Fitting a nanobody to ribosomal protein L35Ae

How does a binder settle onto a surface that is both oily and charged? Our site, on the 50S ribosomal protein L35Ae of Conexivisphaera calida, mixes isoleucines, valines and leucines with arginines and aspartates across strands and loops. Covering nonpolar groups frees water, but covering a charge is costly unless a partner replaces the water it loses.

The target sequence is: MGPSMRAIIVGYRRGPGKIYQDVALVRVLSWDRSTDLRGWNVVAVDAKGNRYEGIVIRRHGNGDVVRVRFKPNLPGQMIGHPVDMQPGPNMKAN

The starting nanobody is: QVQLQESGGGLVQAGGSLRLSCAASGSIFSIKLVGWYRQAPGKQREFVAISHGEYKEYAGSVKGRFTISRDNAKNTVYLQMNSLEPEDTAVYYCNVFKGARDYWGQGTQVTVSA

Predicted complex (target, then binder):
Amino acid sequence: MGPSMRAIIVGYRRGPGKIYQDVALVRVLSWDRSTDLRGWNVVAVDAKGNRYEGIVIRRHGNGDVVRVRFKPNLPGQMIGHPVDMQPGPNMKAN
Amino acid sequence: QVQLQESGGGLVQAGGSLRLSCAASGSIFSIKLVGWYRQAPGKQREFVAISHGEYKEYAGSVKGRFTISRDNAKNTVYLQMNSLEPEDTAVYYCNVFKGARDYWGQGTQVTVSA
Repeated sequence: MGPSMRAIIVGYRRGPGKIYQDVALVRVLSWDRSTDLRGWNVVAVDAKGNRYEGIVIRRHGNGDVVRVRFKPNLPGQMIGHPVDMQPGPNMKAN
Repeated sequence: QVQLQESGGGLVQAGGSLRLSCAASGSIFSIKLVGWYRQAPGKQREFVAISHGEYKEYAGSVKGRFTISRDNAKNTVYLQMNSLEPEDTAVYYCNVFKGARDYWGQGTQVTVSA
């Protein structure tokens, strides 16, 4: 019932010759980029009901994509699935 | 690498319809995540529609009027725009996300007159 933003998982963070499997890339839909999303909670639920929780770390590039560290790691089949984002429990927007 | 080319824009009266096309290099069947964005003069590029498999999502302002689709045989993504309003006037961009990177077309102008 609280505020949330719609998003979609678009991939994993990459470095030279490596994929950071604990860091997902998430495209935030209808984000005007004025809100700092660092520290926001991201919840993904797969078809079996398994729950994955993540925290926004920082922006990825200059667009609408953010880096989200998940625990446990998101499985690759979650790429392309929608997720919801919302402020952390005690977070105040700055 | 992915190369995208939009087409189908133009001038249309309010209430009218247009169908945008986005031709992609290589097969878009292997590229599961495609979308449409738009940018009006003096505004930031904004989300319009996104598609992944059977999942589709639309900006609230276009929901019910716009439909994203694809034709894998023609390697093309579409945006069907119905019941157009002057506020839909913008350059429309096709988008693909692949390899942790966005790919964008050059855009096609849509102008809706009252």

Nothing here is measured in a laboratory: every structure and every outcome is a computed prediction. Residues are numbered sequentially along each chain, not by an antibody scheme. Each variant is made from, and compared with, the best design so far, which we call the template.

Q: Would H52V, in the binder's CDR2 loop, be a predicted gain or loss for binding?

A: A gain. The starting nanobody has no reliable placement on the target, so we cannot say what His52 touches. Val52 rests against the target's Ile8 and Gly80. A compact nonpolar side chain plausibly suits this spot better than a polar ring, since glycine leaves room for a close approach. H52V enters the template.

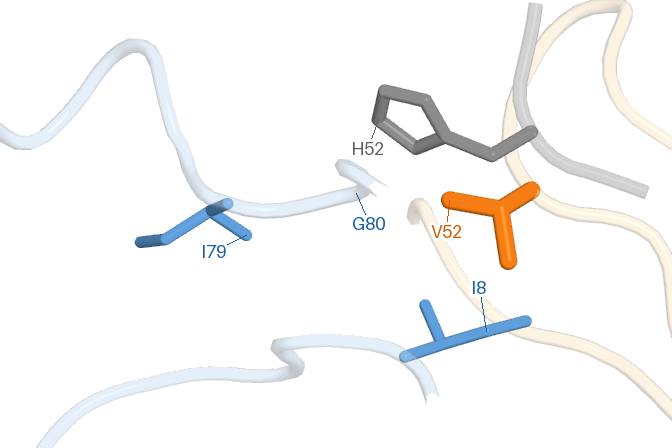
H52V near target Ile8, Ile79 and Gly80, with the old side chain gray, the new one orange and target residues blue. The close-ups each come from a single predicted structure, whose polar contacts are dashed; a bond that most other predictions lack is treated as absent in the text.

Q: Should D102R, in CDR3, be considered a gain-of-binding variant?

A: No, it is predicted to lose a great deal of binding. The template's Asp102 forms a salt bridge with the target's Arg27. The variant cannot be placed with confidence, probably because reversing the charge trades attraction for repulsion. We keep Asp102.

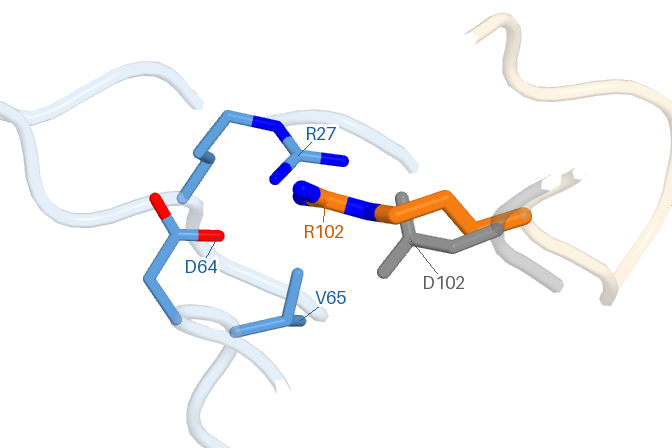
D102R laid onto the template's pose, near target Arg27, Asp64 and Val65.

Q: Up, down, or flat: predicted binding after D102L?

A: Down, steeply, and again the binder finds no dependable position. Leucine is branched like aspartate but uncharged, so repulsion cannot be the whole story. Losing the partner for the target's Arg27 seems to be enough. The template stands.

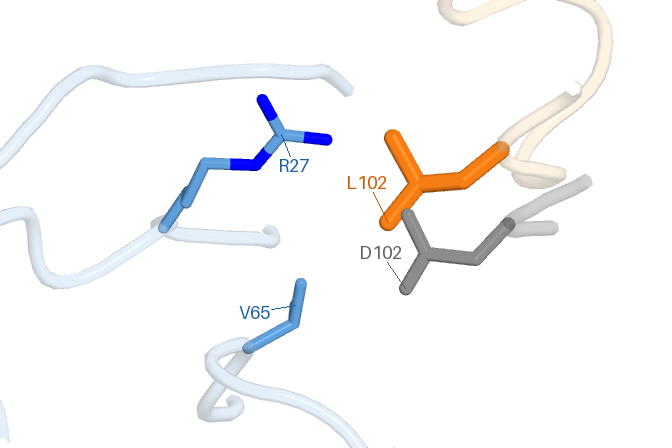
D102L beside target Arg27 and Val65.

Q: Would the CDR3 combination F97Y/G99S/D102R be expected to strengthen or weaken binding?

A: Weaken it greatly. In the template, Phe97 lies against the target's Val10 and Leu25, Gly99 grazes Arg14, and Asp102 pairs with Arg27. The variant's placement is uncertain. Since D102R alone causes a large drop, we learn little about its companions, and none is kept.

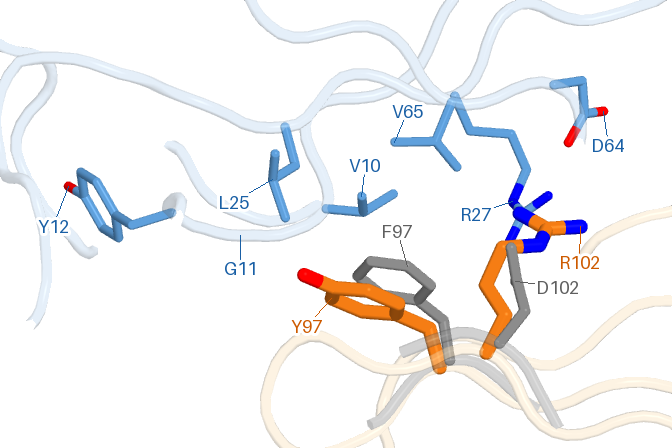
F97Y and D102R laid onto the template's pose, with target residues including Val10, Leu25, Arg27 and Asp64.

Q: Should Y55Q, in CDR2, count as a gain-of-binding variant?

A: No, predicted binding is about neutral. Tyr55 hydrogen-bonds to the target's Arg6 and leans on Ile8 and Pro82, whereas Gln55 only brushes Gly80. The binder's Ile50 also loses touch with Ile8. The contacts do not explain why giving up so much costs so little. Tyr55 stays in the template.

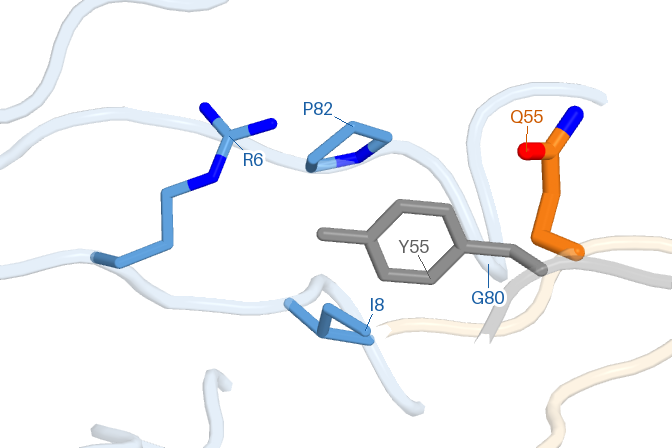
Y55Q among target Arg6, Ile8, Gly80 and Pro82.

Q: Up, down, or flat: what is the forecast for D102A in CDR3?

A: Far down, with no trustworthy model of the complex. Alanine is too small to crowd anything and carries no charge. With arginine, leucine and alanine all faring badly, the simplest inference is that the target's Arg27 needs the carboxylate of Asp102, which we retain.

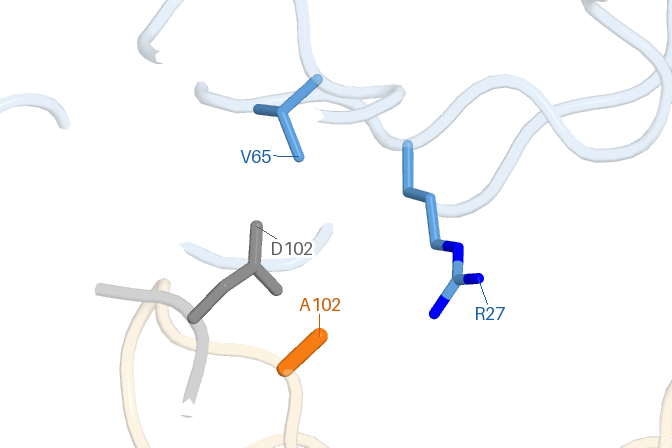
D102A beside target Arg27 and Val65.

Q: Would L33V/V52L/A100D, with a substitution in each CDR, be a gain or a loss?

A: A predicted loss. In the template, Leu33 meets the target's Val10 and Arg27, Val52 meets Ile8 and Gly80, and Ala100 touches Arg14 while its backbone hydrogen-bonds to His60. The variant has no settled position. Leucine might crowd the site at 52, or aspartate might disturb CDR3, but we cannot separate the causes. The template is unchanged.

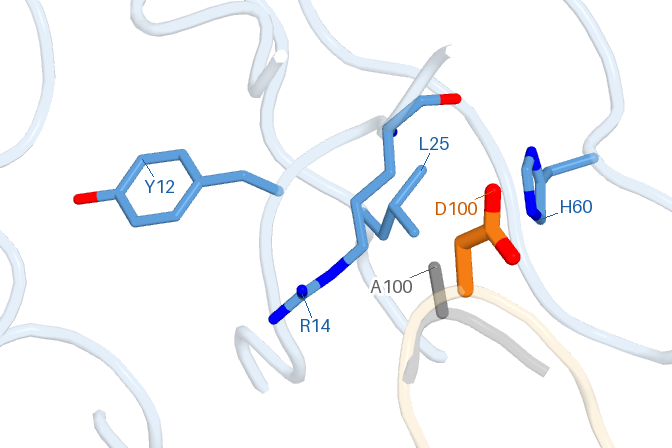
A100D near target Tyr12, Arg14, Leu25 and His60.

Q: Should L33I/Y55F/D102M, also spanning the CDRs, be considered a gain-of-binding variant?

A: No, modelled binding falls sharply, and the placement becomes unreliable. Isoleucine reshapes the side chain that meets the target's Val10 and Arg27, phenylalanine lacks the hydroxyl of Tyr55, which hydrogen-bonds to Arg6, and methionine cannot form a salt bridge with Arg27. The earlier variants make the loss of Asp102 the leading suspect, though it is not isolated here. We keep none of these.

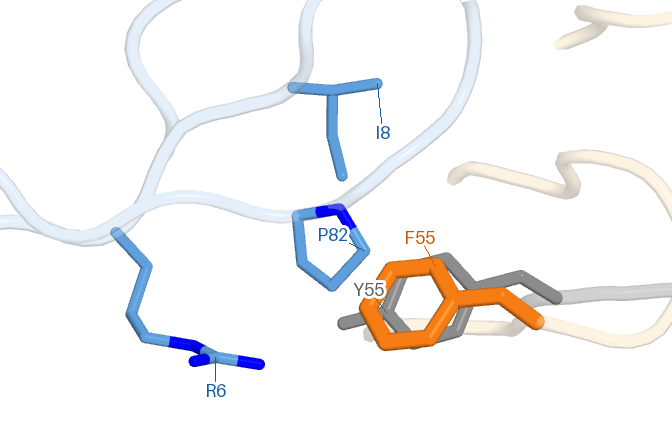
Y55F near target Arg6, Ile8 and Pro82.

Q: Up, down, or flat: computed binding after A100P in CDR3?

A: Down, by a wide margin. Ala100 touches the target's Arg14 and makes a backbone hydrogen bond to His60, while the proline variant cannot be positioned with any assurance. Proline has no amide hydrogen and restricts the backbone, so it may deny the loop the geometry that this bond needs. Ala100 remains.

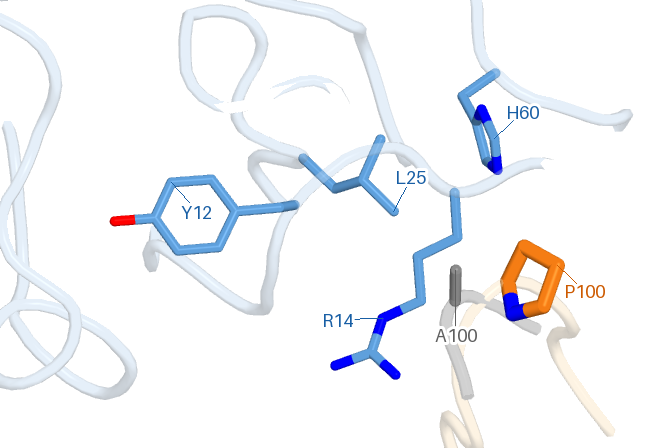
A100P near target Tyr12, Arg14, Leu25 and His60.

Q: Would F97L, in CDR3, be a predicted gain or loss?

A: A loss. Phe97 covers the target's Val10 and Leu25, and with Leu97 the binder's position is in doubt. Both side chains are nonpolar, so size and shape probably matter: leucine may not span the patch as a flat ring does. The template keeps Phe97.

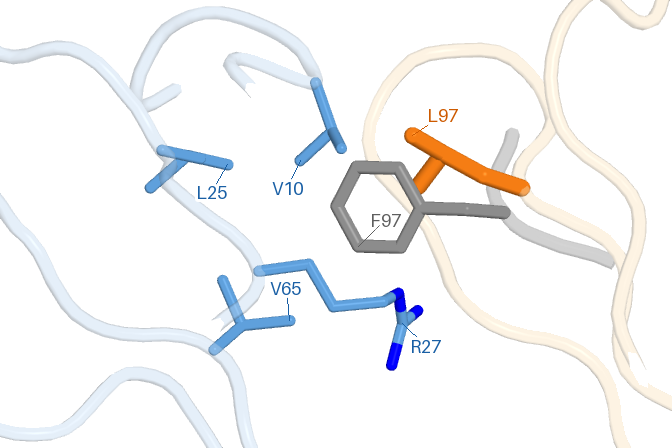
F97L laid onto the template's pose, near target Val10, Leu25, Arg27 and Val65.

Q: Should F29K/L33V/G53L, in CDR1 and CDR2, be considered a gain-of-binding variant?

A: Yes, it is predicted to gain a great deal. The binder's position 29 makes no consistent contact as either phenylalanine or lysine. Val33 keeps the contact Leu33 has with the target's Val10 but gives up Arg27. Gly53 has no lasting contact, whereas Leu53 reaches Ile79. Nearby, Val52 now meets Ile79 too, and Tyr55 settles against Gly80 while losing its hydrogen bond to Arg6.

Covering the oily Ile79 is an attractive explanation, but no variant isolates any of these substitutions. L33V also appears in an earlier losing combination, so a group's result is no verdict on each member. All three enter the template.

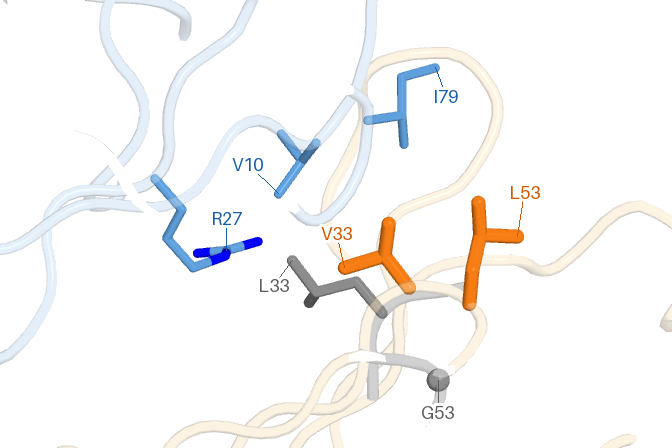
L33V and G53L with target Val10, Arg27 and Ile79.

Q: Up, down, or flat: predicted binding after Y58F in CDR2?

A: Flat. Tyr58 hydrogen-bonds to the target's Arg6 through its backbone, while Phe58 makes only glancing contact with that arginine. The substitution removes just the side-chain hydroxyl, which apparently contributes little. With nothing gained, Tyr58 stays.

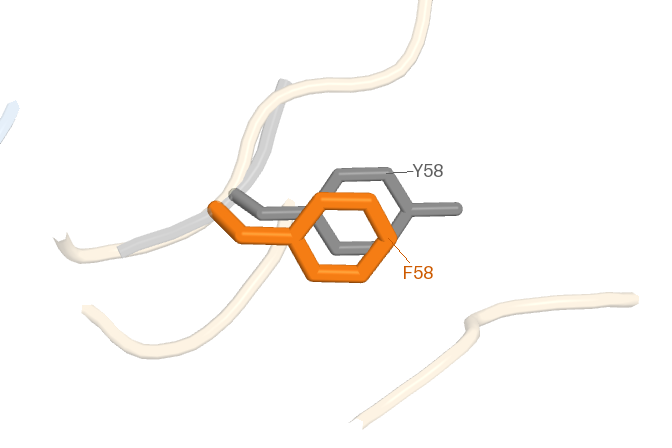
Y58F, with no target residue close enough to be drawn.

Q: Would I50Y, in CDR2, be a gain or a loss for binding?

A: A large predicted loss. Ile50 rests against the target's Arg27. Tyr50 touches Ile8, Arg27 and Leu29 and hydrogen-bonds to Arg27, and the binder's Tyr37 gains a hydrogen bond to the target's Asp64. Yet the binder's Asp102 now sits close to Asp64, negative beside negative. The bulky ring may shift the interface into this unfavorable arrangement, so a longer list of contacts need not mean a better design. We keep Ile50.

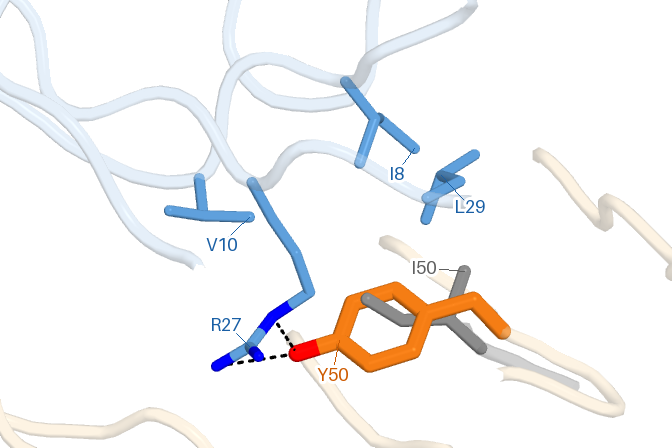
I50Y among target Ile8, Val10, Arg27 and Leu29.

Q: Should F97Y on its own count as a gain-of-binding variant?

A: No, it is expected to lose binding. In the current template, Phe97 of CDR3 nestles among the target's Val10, Leu25, His60 and Val65. Tyr97 retains only the valines, and the backbone hydrogen bond from the binder's Ala100 to His60 disappears, although Ile50 picks up the target's Leu29. A hydroxyl seems hard to accommodate in this largely nonpolar spot. Phe97 stays, having outperformed both a smaller and a more polar replacement.

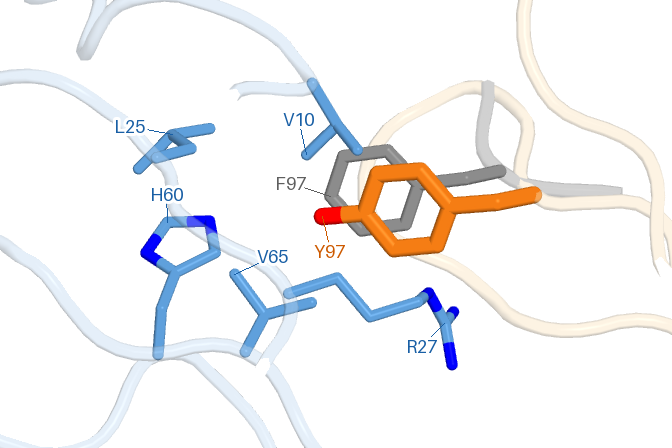
F97Y among target Val10, Leu25, Arg27, His60 and Val65.

Q: Up, down, or flat: predicted binding after Y55Q in the current template's CDR2?

A: Up. Here Tyr55 contacts only the target's Gly80, while Gln55 lies against Ile8, Gly80 and Pro82. The same substitution is neutral in the earlier template, where tyrosine has a hydrogen bond to Arg6 to lose. With that bond already gone and Leu53 nearby, the slimmer, more flexible glutamine may simply fit better. Y55Q joins the template.

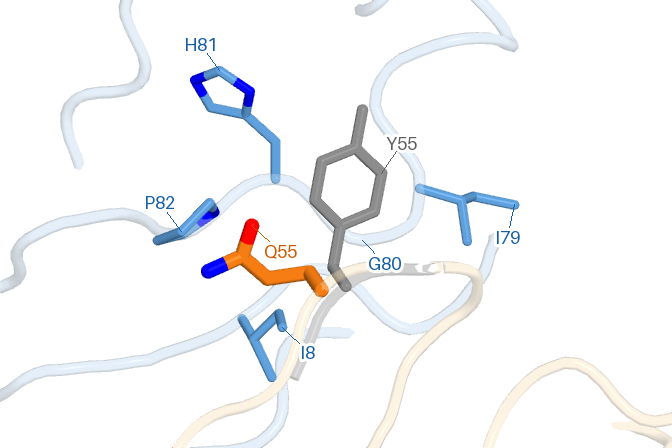
Y55Q with target Ile8, Ile79, Gly80, His81 and Pro82.

Q: Would K32Q/Y58A/G99Y, one substitution per CDR, be a gain or a loss?

A: A predicted loss. The binder's position 32 skims the target's Ile79 as lysine or glutamine, Ala58 preserves the backbone hydrogen bond to Arg6, and position 99 has no persistent contact as glycine or tyrosine. A like-charge approach between the binder's Arg45 and the target's Arg33 even disappears. These contacts do not account for the decline, and the template stands.

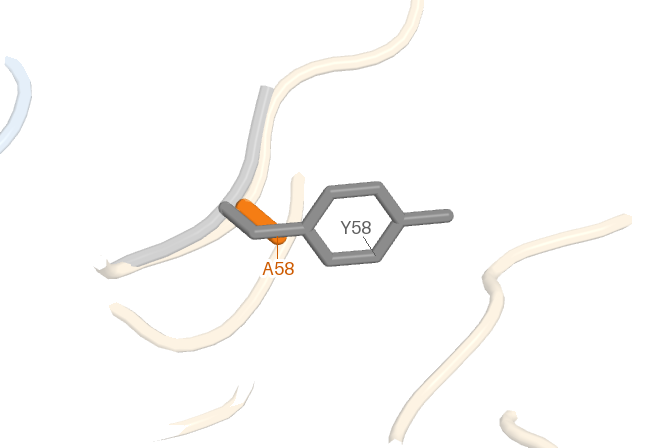
Y58A, with no target residue near enough to be shown.

The best design overall is therefore F29K/L33V/H52V/G53L/Y55Q. It is predicted to bind far better than the starting nanobody, and its interface is modelled with confidence.

Its sequence is: QVQLQESGGGLVQAGGSLRLSCAASGSIKSIKVVGWYRQAPGKQREFVAISVLEQKEYAGSVKGRFTISRDNAKNTVYLQMNSLEPEDTAVYYCNVFKGARDYWGQGTQVTVSA

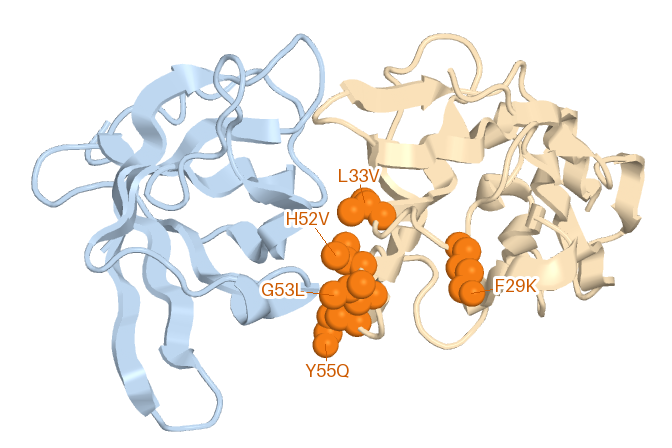
The final complex, with the target pale blue, the binder pale orange and the side chains that differ from the start as orange spheres.

What, then, does this target want? The predictions favor nonpolar cover flanked by matched charges. In CDR3 they favor a negative charge at 102 facing the target's Arg27, a plain aromatic ring at 97 over Val10, Leu25 and Val65, and alanine at 100, whose backbone bonds to His60. In CDR2 they favor aliphatic Ile50, Val52 and Leu53 across the target's Ile8, Ile79 and Gly80, with flexible Gln55 reaching Pro82 once those neighbors are in place.

The final model also sets the binder's Val33 on Val10 and framework Phe47 on Leu29, while the target's Arg6 takes a salt bridge from Glu57 and a backbone hydrogen bond from Tyr58. The individual worth of these contacts is not established, and the binder's Arg45 still lies near the like charge of the target's Arg33.

The predictions disfavor removing or reversing the charge at 102, proline at 100, leucine or tyrosine at 97, and a bulky tyrosine at 50, even when it adds contacts.